Shaping a minibinder for the bovine coronavirus 12.7 kDa non-structural protein

This site on the 12.7 kDa non-structural protein of bovine coronavirus poses a mixed chemical problem: aromatic side chains lie among threonines, lysines and exposed backbone. A binder must cover the greasy patches without stranding polar groups. The starting minibinder has 66 residues in three helices. All structures here are modelled, so every effect on binding is a prediction rather than a measurement.

Target sequence: MDIWKPETKYLRYTNGFNVSDLEDACFKFNYKFPKVGYCRVPSHAWCRNQGSFCATLTLYGKSKHYDKYFGVITGFTAFANTVEEAVNKLVFLAVDFITWRRQELNVYG

Starting binder: SLRSEIYKYIKELFKLALKASKKKRDEILVYIAILQGLVAMFKNNPKALKEIIKLAKEIVKKVKNQ

This is the structural model for those sequences.
């Protein structure tokens, strides 16, 4: 069984999908602009019914207090049948986290 | 708990990322985000959490073999 093979891209590559809201939120609340990763979900994976693509967004802090683990605050994951759709879900989750909820546990588990 | 076991693998992956090249580090960080998001998505589903543990073990094995 093939393990998931991730790739990384900057969100500017997908900036036609509400990326400006995320840019504004990151600027306002002093976060680094996040990186997006994605991979194709293997056809036999237990979670394949969630979608054929899995996208991730890693949020980084600018504060010196986040000097461990590359400044990673949290990661977000979304599934969809296209990378673009999955990324749109991630943008919504990240903007929500940054601006409205400020809660780690719904994302971290 | 099942979730605490997954967090243990996530911590191990962060440690591996500290030793890795930039390309490998970026790959490991994507795997970490996958696990973090899956745990959040399926936190109340023990069957799914067991599958996430299997996935985390496979990821750690792959990363160590790189």
């Amino acid at each position: 069984m093939d393990i998931w093979k991730p790739e990384t891209k900057y969100l500017r590559y997908t900036n036609g999908f509400n990326v400006s809201d995320l840019e504004d939120a990151c600027f306002k609340f002093n976060y680094k602009f996040p990186k997006v990763g994605y991979c194709r979900v293997p056809s036999h994976a237990w979670c394949r019914n969630q979608g054929s693509f899995c996208a991730t967004l890693t949020l980084y802090g600018k504060s010196k207090h986040y000097d461990k683990y590359f400044g990673v605050i949290t990661g977000f994951t979304a599934f969809a049948n296209t990378v673009e759709e999955a990324v749109n879900k991630l943008v919504f989750l990240a903007v929500d986290f940054i601006t409205w909820r400020r809660q780690e546990l719904n994302v971290y588990g | 708990s099942l979730r605490s076991e997954i967090y243990k693998y996530i911590k191990e992956l962060f440690k591996l990322a500290l030793k890795a090249s930039k390309k490998k580090r970026d790959e490991i960080l994507v795997y970490i985000a996958i696990l973090q998001g899956l745990v959040a998505m399926f936190k109340n589903n023990p069957k799914a959490l067991k599958e996430i543990i299997k996935l985390a073990k496979e990821i750690v094995k792959k990363v160590k073999n790189q």

Each mutant is built from, and compared with, the best binder so far, called the parent sequence. Edits always name binder residues.

1. Q: In helix 2, Asp26 forms a salt bridge with target Lys35, and Ile34 rests on target Trp4 and Thr56. What does p.Asp26Leu/p.Ile34Asn do?
A: The modelled interaction gets weaker, and no reliable pose emerges. Leucine cannot form the salt bridge and asparagine offers less nonpolar surface, so either edit could be responsible.

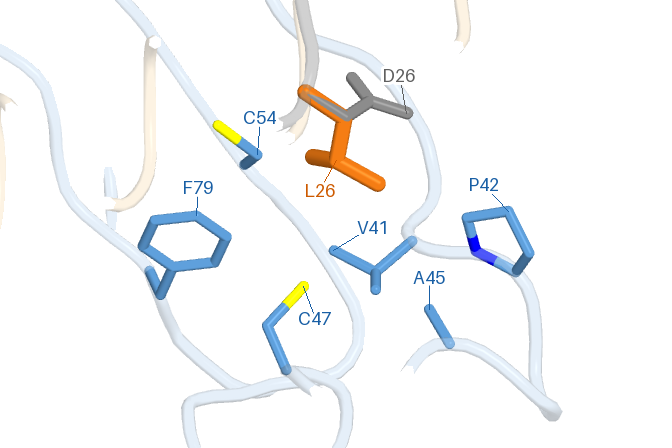
The p.Asp26Leu site, with the old binder laid onto the new pose, shows the old side chain in gray, the new in orange, and target residues including Val41, Pro42 and Phe79 in blue. These views use one predicted model apiece and draw its polar contacts as dashes; the discussion ignores those that don't recur across predictions.

2. Q: Gln36 in helix 2 hydrogen-bonds to the backbone of target Gly75. How does p.Gln36Phe fare?
A: The prediction is about level, and the parent sequence stays. Phe36 meets target Asn106 and Tyr108 while helix 1 gains contacts, but losing the hydrogen bond and the salt bridge to target Lys35 may offset this.

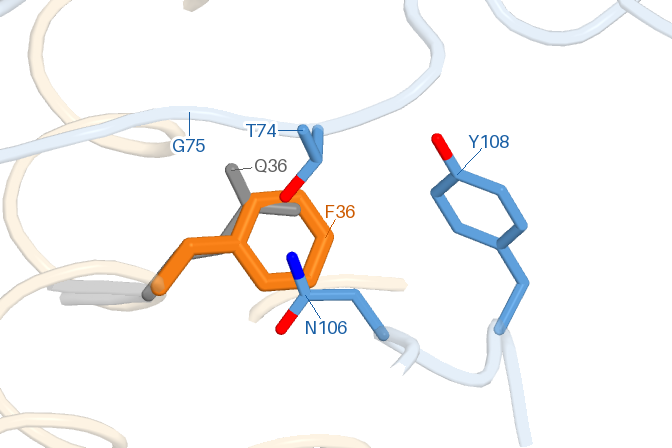
The p.Gln36Phe edit is shown with target Gly75, Asn106 and Tyr108.

3. Q: Phe14 in helix 1 touches target Tyr69 and Val72; Leu38 in helix 2 touches target Trp46 and Phe79. What follows from p.Phe14Tyr/p.Leu38Tyr?
A: This mutant comes out far behind in the prediction and cannot be placed confidently. Burying a hydroxyl at either site, or crowding position 38, may be the cost.

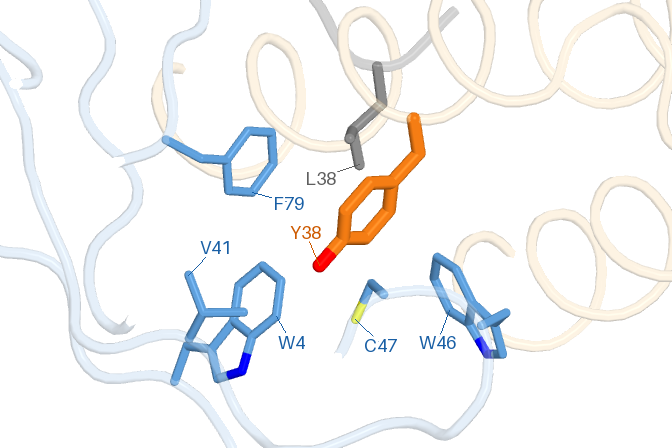
The p.Leu38Tyr edit appears with target Trp4, Trp46 and Phe79.

4. Q: Ile34 lies against target Trp4 and Thr56. What happens with p.Ile34Gln?
A: The modelled interaction gets stronger, and this becomes the parent sequence. Gln34 keeps those neighbours, and its backbone hydrogen-bonds to target Thr77. Glutamine, longer than the asparagine tried earlier, may preserve packing while bringing an amide to partly polar surroundings.

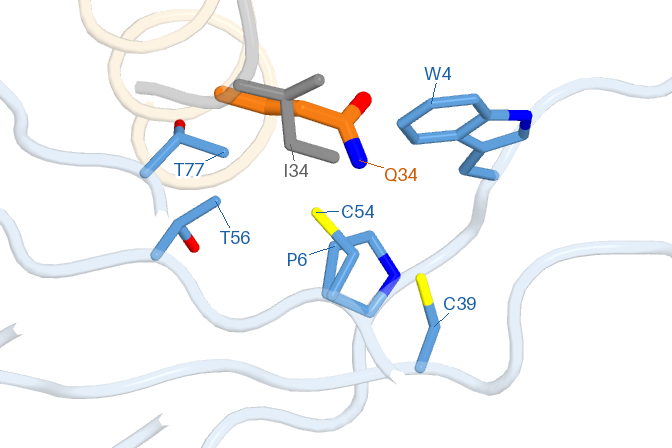
The p.Ile34Gln edit is drawn with target Trp4, Thr56 and Thr77.

5. Q: Binder Gly37 in helix 2 just grazes target Gly75, Phe76 and Thr77. What is the effect of p.Gly37Asn?
A: It is predicted to weaken binding greatly, leaving no dependable pose. The helix probably runs too close to this target strand to fit asparagine.

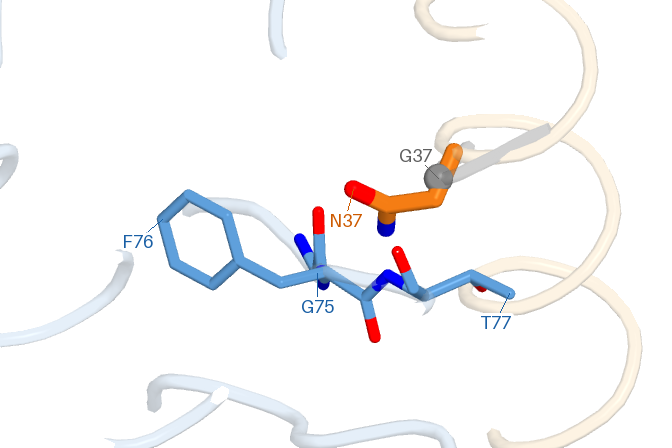
The p.Gly37Asn edit is shown with target Gly75, Phe76 and Thr77.

6. Q: Glu27 in helix 2 makes only glancing contact with target Lys5. What does reversing its charge with p.Glu27Lys do?
A: Predicted binding hardly moves, and the edit is not kept. Lys27 sits near the like charge of target Lys5; solvent exposure or new hydrogen bonds to target Tyr108 may soften the repulsion.

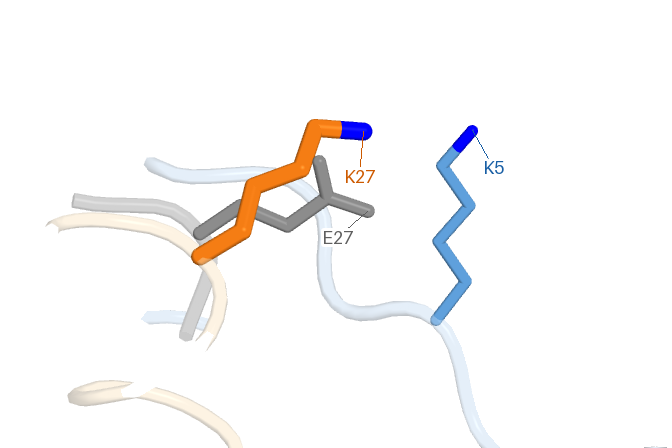
The p.Glu27Lys edit appears with target Lys5.

7. Q: Leu18 in helix 1 leans on target Phe70, while Gln34 meets target Trp4, Thr56 and Thr77. How does p.Leu18Tyr/p.Gln34Ser compare?
A: The modelled interaction gets much weaker, with no trustworthy pose. Serine may be too short to fill glutamine's place, or tyrosine too bulky for leucine's.

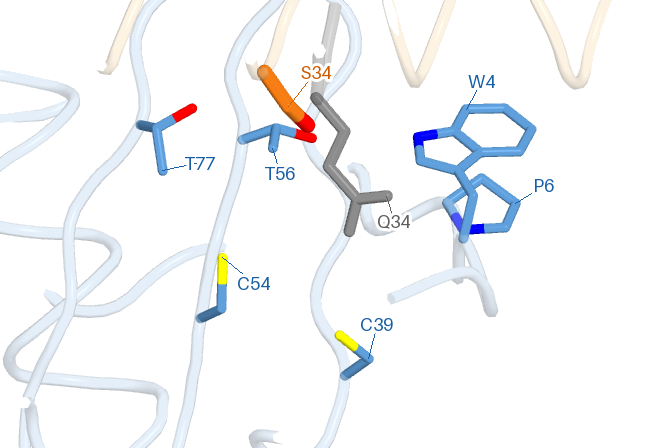
The p.Gln34Ser edit is drawn with target Trp4, Thr56 and Thr77.

8. Q: Val30 in helix 2 sits against target Pro6. What comes of p.Val30Ile?
A: The prediction is essentially unchanged, so valine stays. Despite contacts gained elsewhere, Ile30 still touches only target Pro6, suggesting that the extra carbon reaches little new surface.

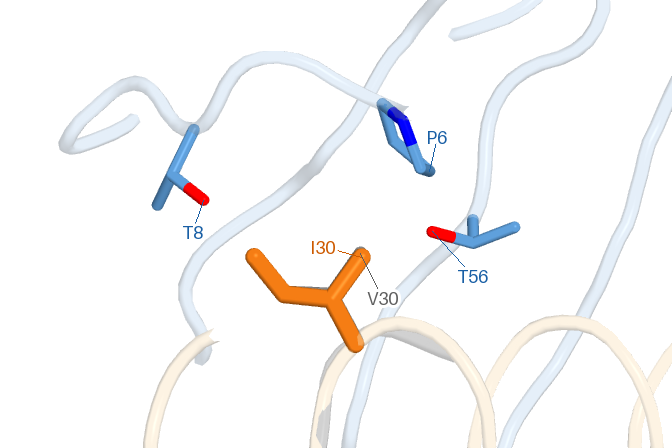
The p.Val30Ile edit is shown with target Pro6, Thr8 and Thr56.

9. Q: Lys54 in helix 3 lies along target Met1. What does p.Lys54Phe do?
A: It roughly ties in the prediction and is not carried forward. Phe54 contacts the same methionine, which, at the end of the target chain, may be too mobile to reward a ring.

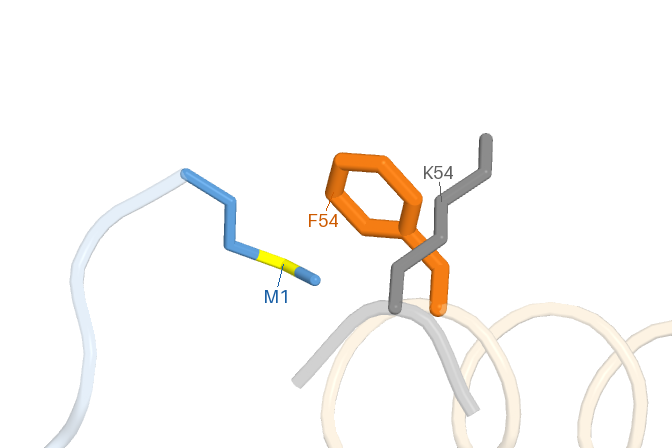
The p.Lys54Phe edit appears with target Met1.

10. Q: Asp26 now has no steady target partner, and Gln34 contacts target Trp4, Thr56 and Thr77. What happens with p.Asp26Glu/p.Gln34Ile?
A: The pair is predicted to weaken binding sharply, and its placement is uncertain. Undoing the earlier gain at position 34 is a plausible cause, though this mutant alone cannot separate the edits.

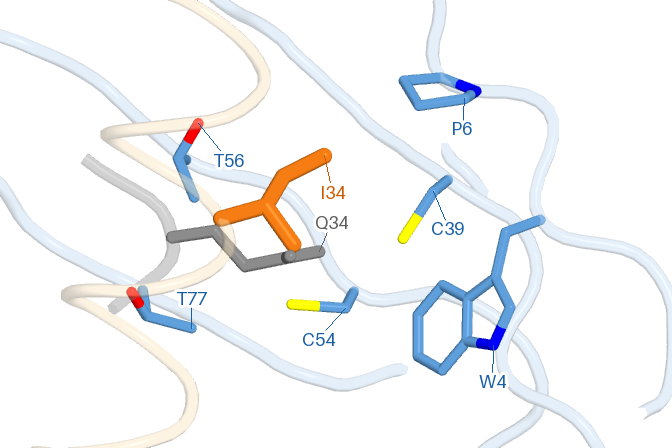
The p.Gln34Ile edit is drawn with target Trp4, Thr56 and Thr77.

11. Q: Leu38 nestles among target Trp4, Thr77 and Phe79. How does p.Leu38Asn fare?
A: It comes out far behind in the prediction, without a credible pose. A small polar amide is probably a poor substitute for leucine against these aromatic rings.

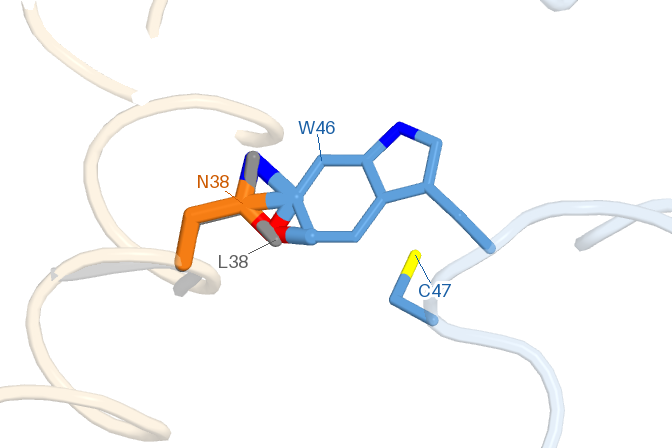
The p.Leu38Asn edit is shown with target Trp46 and Cys47, the old binder laid onto the new pose.

12. Q: Phe14 covers Tyr69 and Val72 in a target loop. What follows from p.Phe14Val?
A: The modelled interaction gets weaker, and no clear pose results. Valine remains hydrophobic but probably lacks the reach to cover this loop.

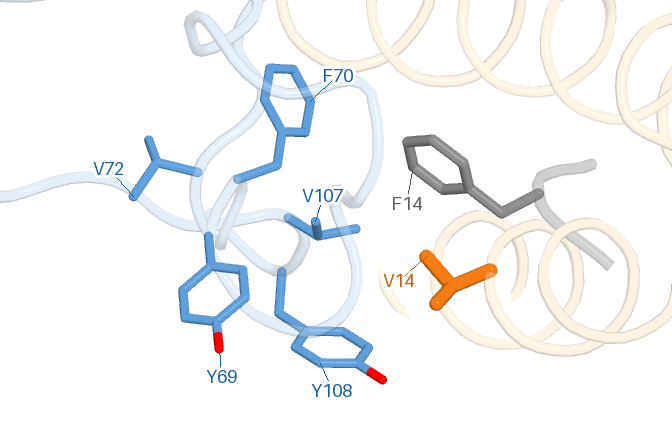
The p.Phe14Val edit appears with target Tyr69, Phe70 and Val72.

13. Q: Asp26 still lacks a consistent target contact. What does p.Asp26Glu do alone?
A: It is predicted to strengthen binding and joins the parent sequence. Glu26 forms a salt bridge with target Lys35, probably helped by its extra methylene. Mutant 10 differs from this one only by carrying Ile34, which implicates that residue in its setback.

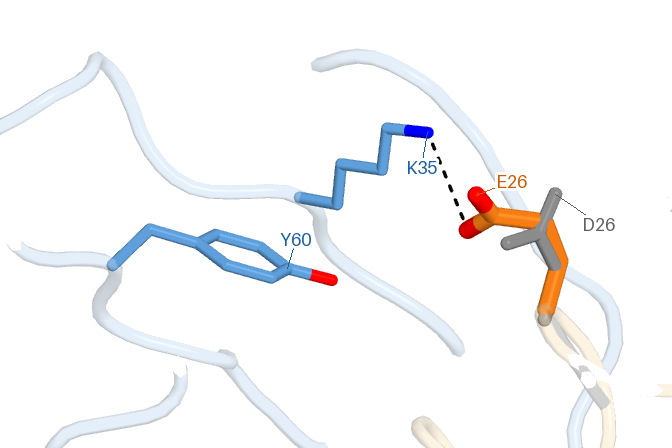
The p.Asp26Glu edit is drawn with target Lys35 and Tyr60.

14. Q: In helix 2, Val30 touches target Pro6, and Ala40 has no regular target partner. What comes of p.Val30Phe/p.Ala40Arg?
A: The mutant comes out ahead in the prediction, and both edits enter the parent sequence. Phe30 spreads across target Pro6, Gly37, Tyr38, Cys39 and Thr56. Arg40 lies against target Phe76 and hydrogen-bonds to target Thr74 and the Gly75 backbone. Both larger side chains appear to reach more of the target's strands, so either or both may contribute.

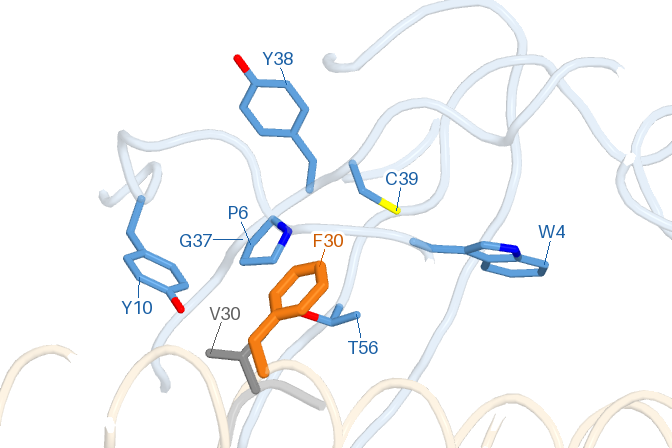
The p.Val30Phe edit is shown with target Pro6, Gly37, Tyr38, Cys39 and Thr56.

15. Q: Phe14 rests on target Tyr69 and Val72, and Phe42 in helix 2 on target Trp46 and Gln50. How does p.Phe14Leu/p.Phe42Leu compare?
A: The modelled interaction gets weaker. Leu14 trades target Val72 for Phe70 and Tyr108, while Leu42 retains only target Trp46. Flat rings may cover these patches better, though the two effects cannot be separated.

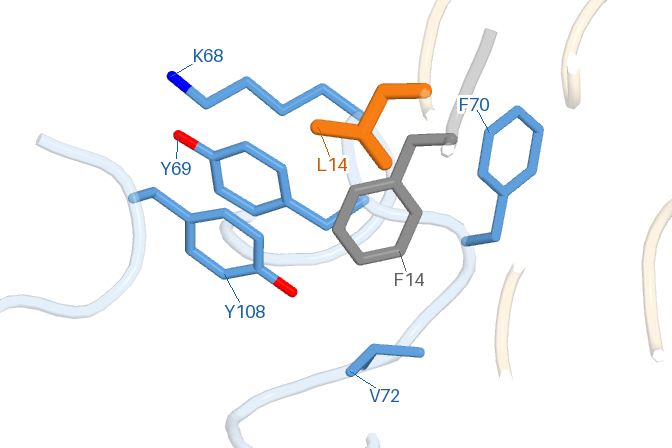
The p.Phe14Leu edit appears with target Tyr69, Phe70, Val72 and Tyr108.

16. Q: Phe30 spans target Pro6 and the adjoining strands. Gln34 contacts target Trp4, Thr56 and Thr77, and now also hydrogen-bonds to the Trp4 backbone. What does p.Phe30Val/p.Gln34Ile do?
A: It is predicted to weaken binding. Val30 reaches only target Pro6; Ile34 keeps its neighbours and its backbone bond to target Thr77, but not the bond to target Trp4. Reduced coverage and the missing amide could both matter.

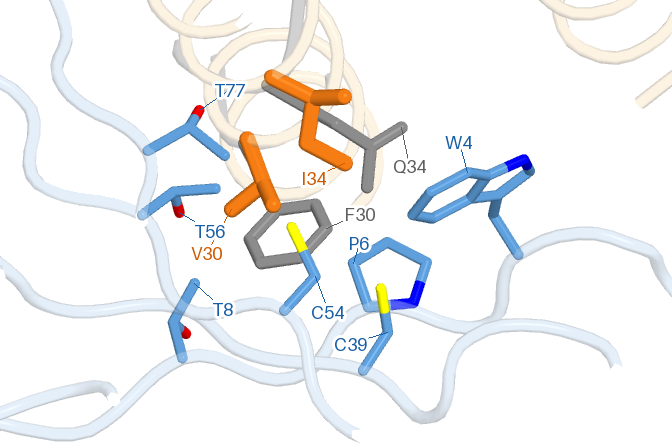
The p.Phe30Val/p.Gln34Ile edits are drawn with target Trp4, Pro6, Thr56 and Thr77.

17. Q: Leu29 in helix 2 lightly brushes target Thr58, Tyr60, Phe70 and Val72, while Phe42 meets target Trp46 and Gln50. What happens with p.Leu29Tyr/p.Phe42Ile?
A: In the prediction, it comes out far behind. Tyr29 presses against target Tyr60, Phe70 and Val72 and hydrogen-bonds to the Phe70 backbone, but binder Phe14 loses target Val72 and Ile42 loses target Gln50. Tyrosine may displace useful packing, though the contacts do not explain so large a drop.

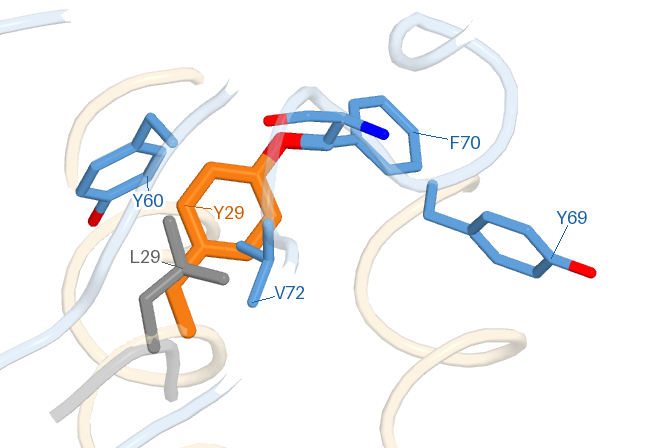
The p.Leu29Tyr edit is shown with target Tyr60, Phe70 and Val72.

18. Q: Phe30 covers the patch around target Pro6, and Gln34 engages target Trp4, Thr56 and Thr77. How does p.Phe30Gln/p.Gln34Ile fare?
A: The modelled interaction gets weaker. Gln30 touches target Pro6 and Thr8 and hydrogen-bonds to the Glu7 backbone, but leaves the strands. Ile34 keeps its packing without hydrogen bonds. The new loop contacts apparently do not repay these losses.

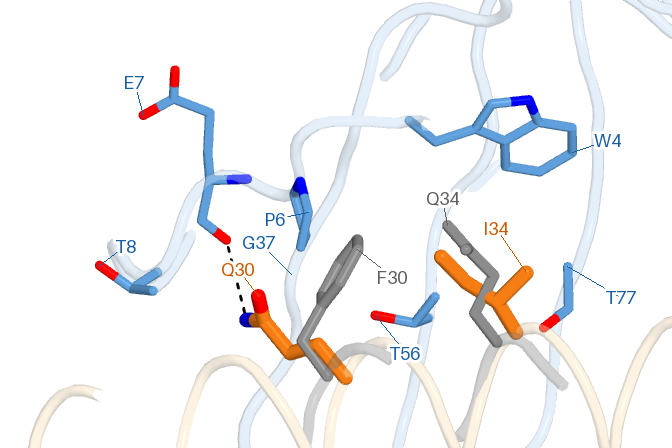
The p.Phe30Gln/p.Gln34Ile edits appear with target Trp4, Pro6, Glu7, Thr8 and Thr56.

19. Q: Leu38 sits against target Trp4, Thr77 and Phe79. What is the effect of p.Leu38Glu?
A: It probably comes out behind in the prediction, and leucine stays. Glu38 retains only target Phe79. As with asparagine, a polar group seems ill suited to this largely aromatic patch.

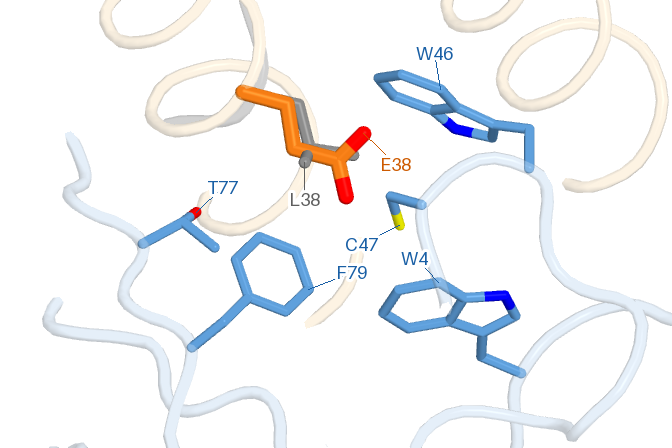
The p.Leu38Glu edit is drawn with target Trp4, Thr77 and Phe79.

The best design overall is mutant 14, carrying p.Asp26Glu/p.Val30Phe/p.Ile34Gln/p.Ala40Arg, all in helix 2. It comes out far ahead of the starting binder in the prediction, with a confidently modelled interface.

Final binder: SLRSEIYKYIKELFKLALKASKKKREEILFYIAQLQGLVRMFKNNPKALKEIIKLAKEIVKKVKNQ

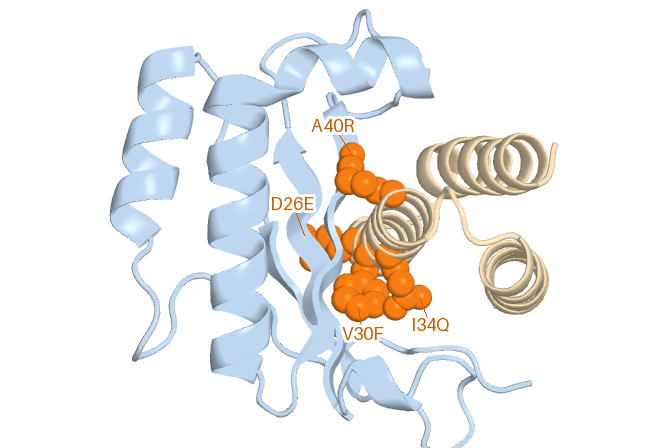
The whole final complex shows the target in pale blue, the binder in pale orange, and side chains that differ from the start as orange spheres.

The predictions favor a binder whose second helix carries the interface with both packing and polar contacts. They favor glutamate at 26 to reach target Lys35, glutamine at 34 beside target Trp4 and Thr56, glycine at 37 against the target strand, and leucine at 38 by target Trp4 and Phe79. Phenylalanine at 30 and arginine at 40 are favored as a pair, the ring covering the target Pro6 patch and the arginine bonding to target Thr74 and Gly75.

On the flanks, the predictions favor keeping binder Phe14 against target Tyr69 and Val72. Support for binder Leu18, Leu29 and Phe42 comes only from combined edits. The changes tried at 27, 36 and 54 make little predicted difference. The edits to avoid are asparagine at 37, polar side chains at 38, valine at 14 and a return to isoleucine at 34.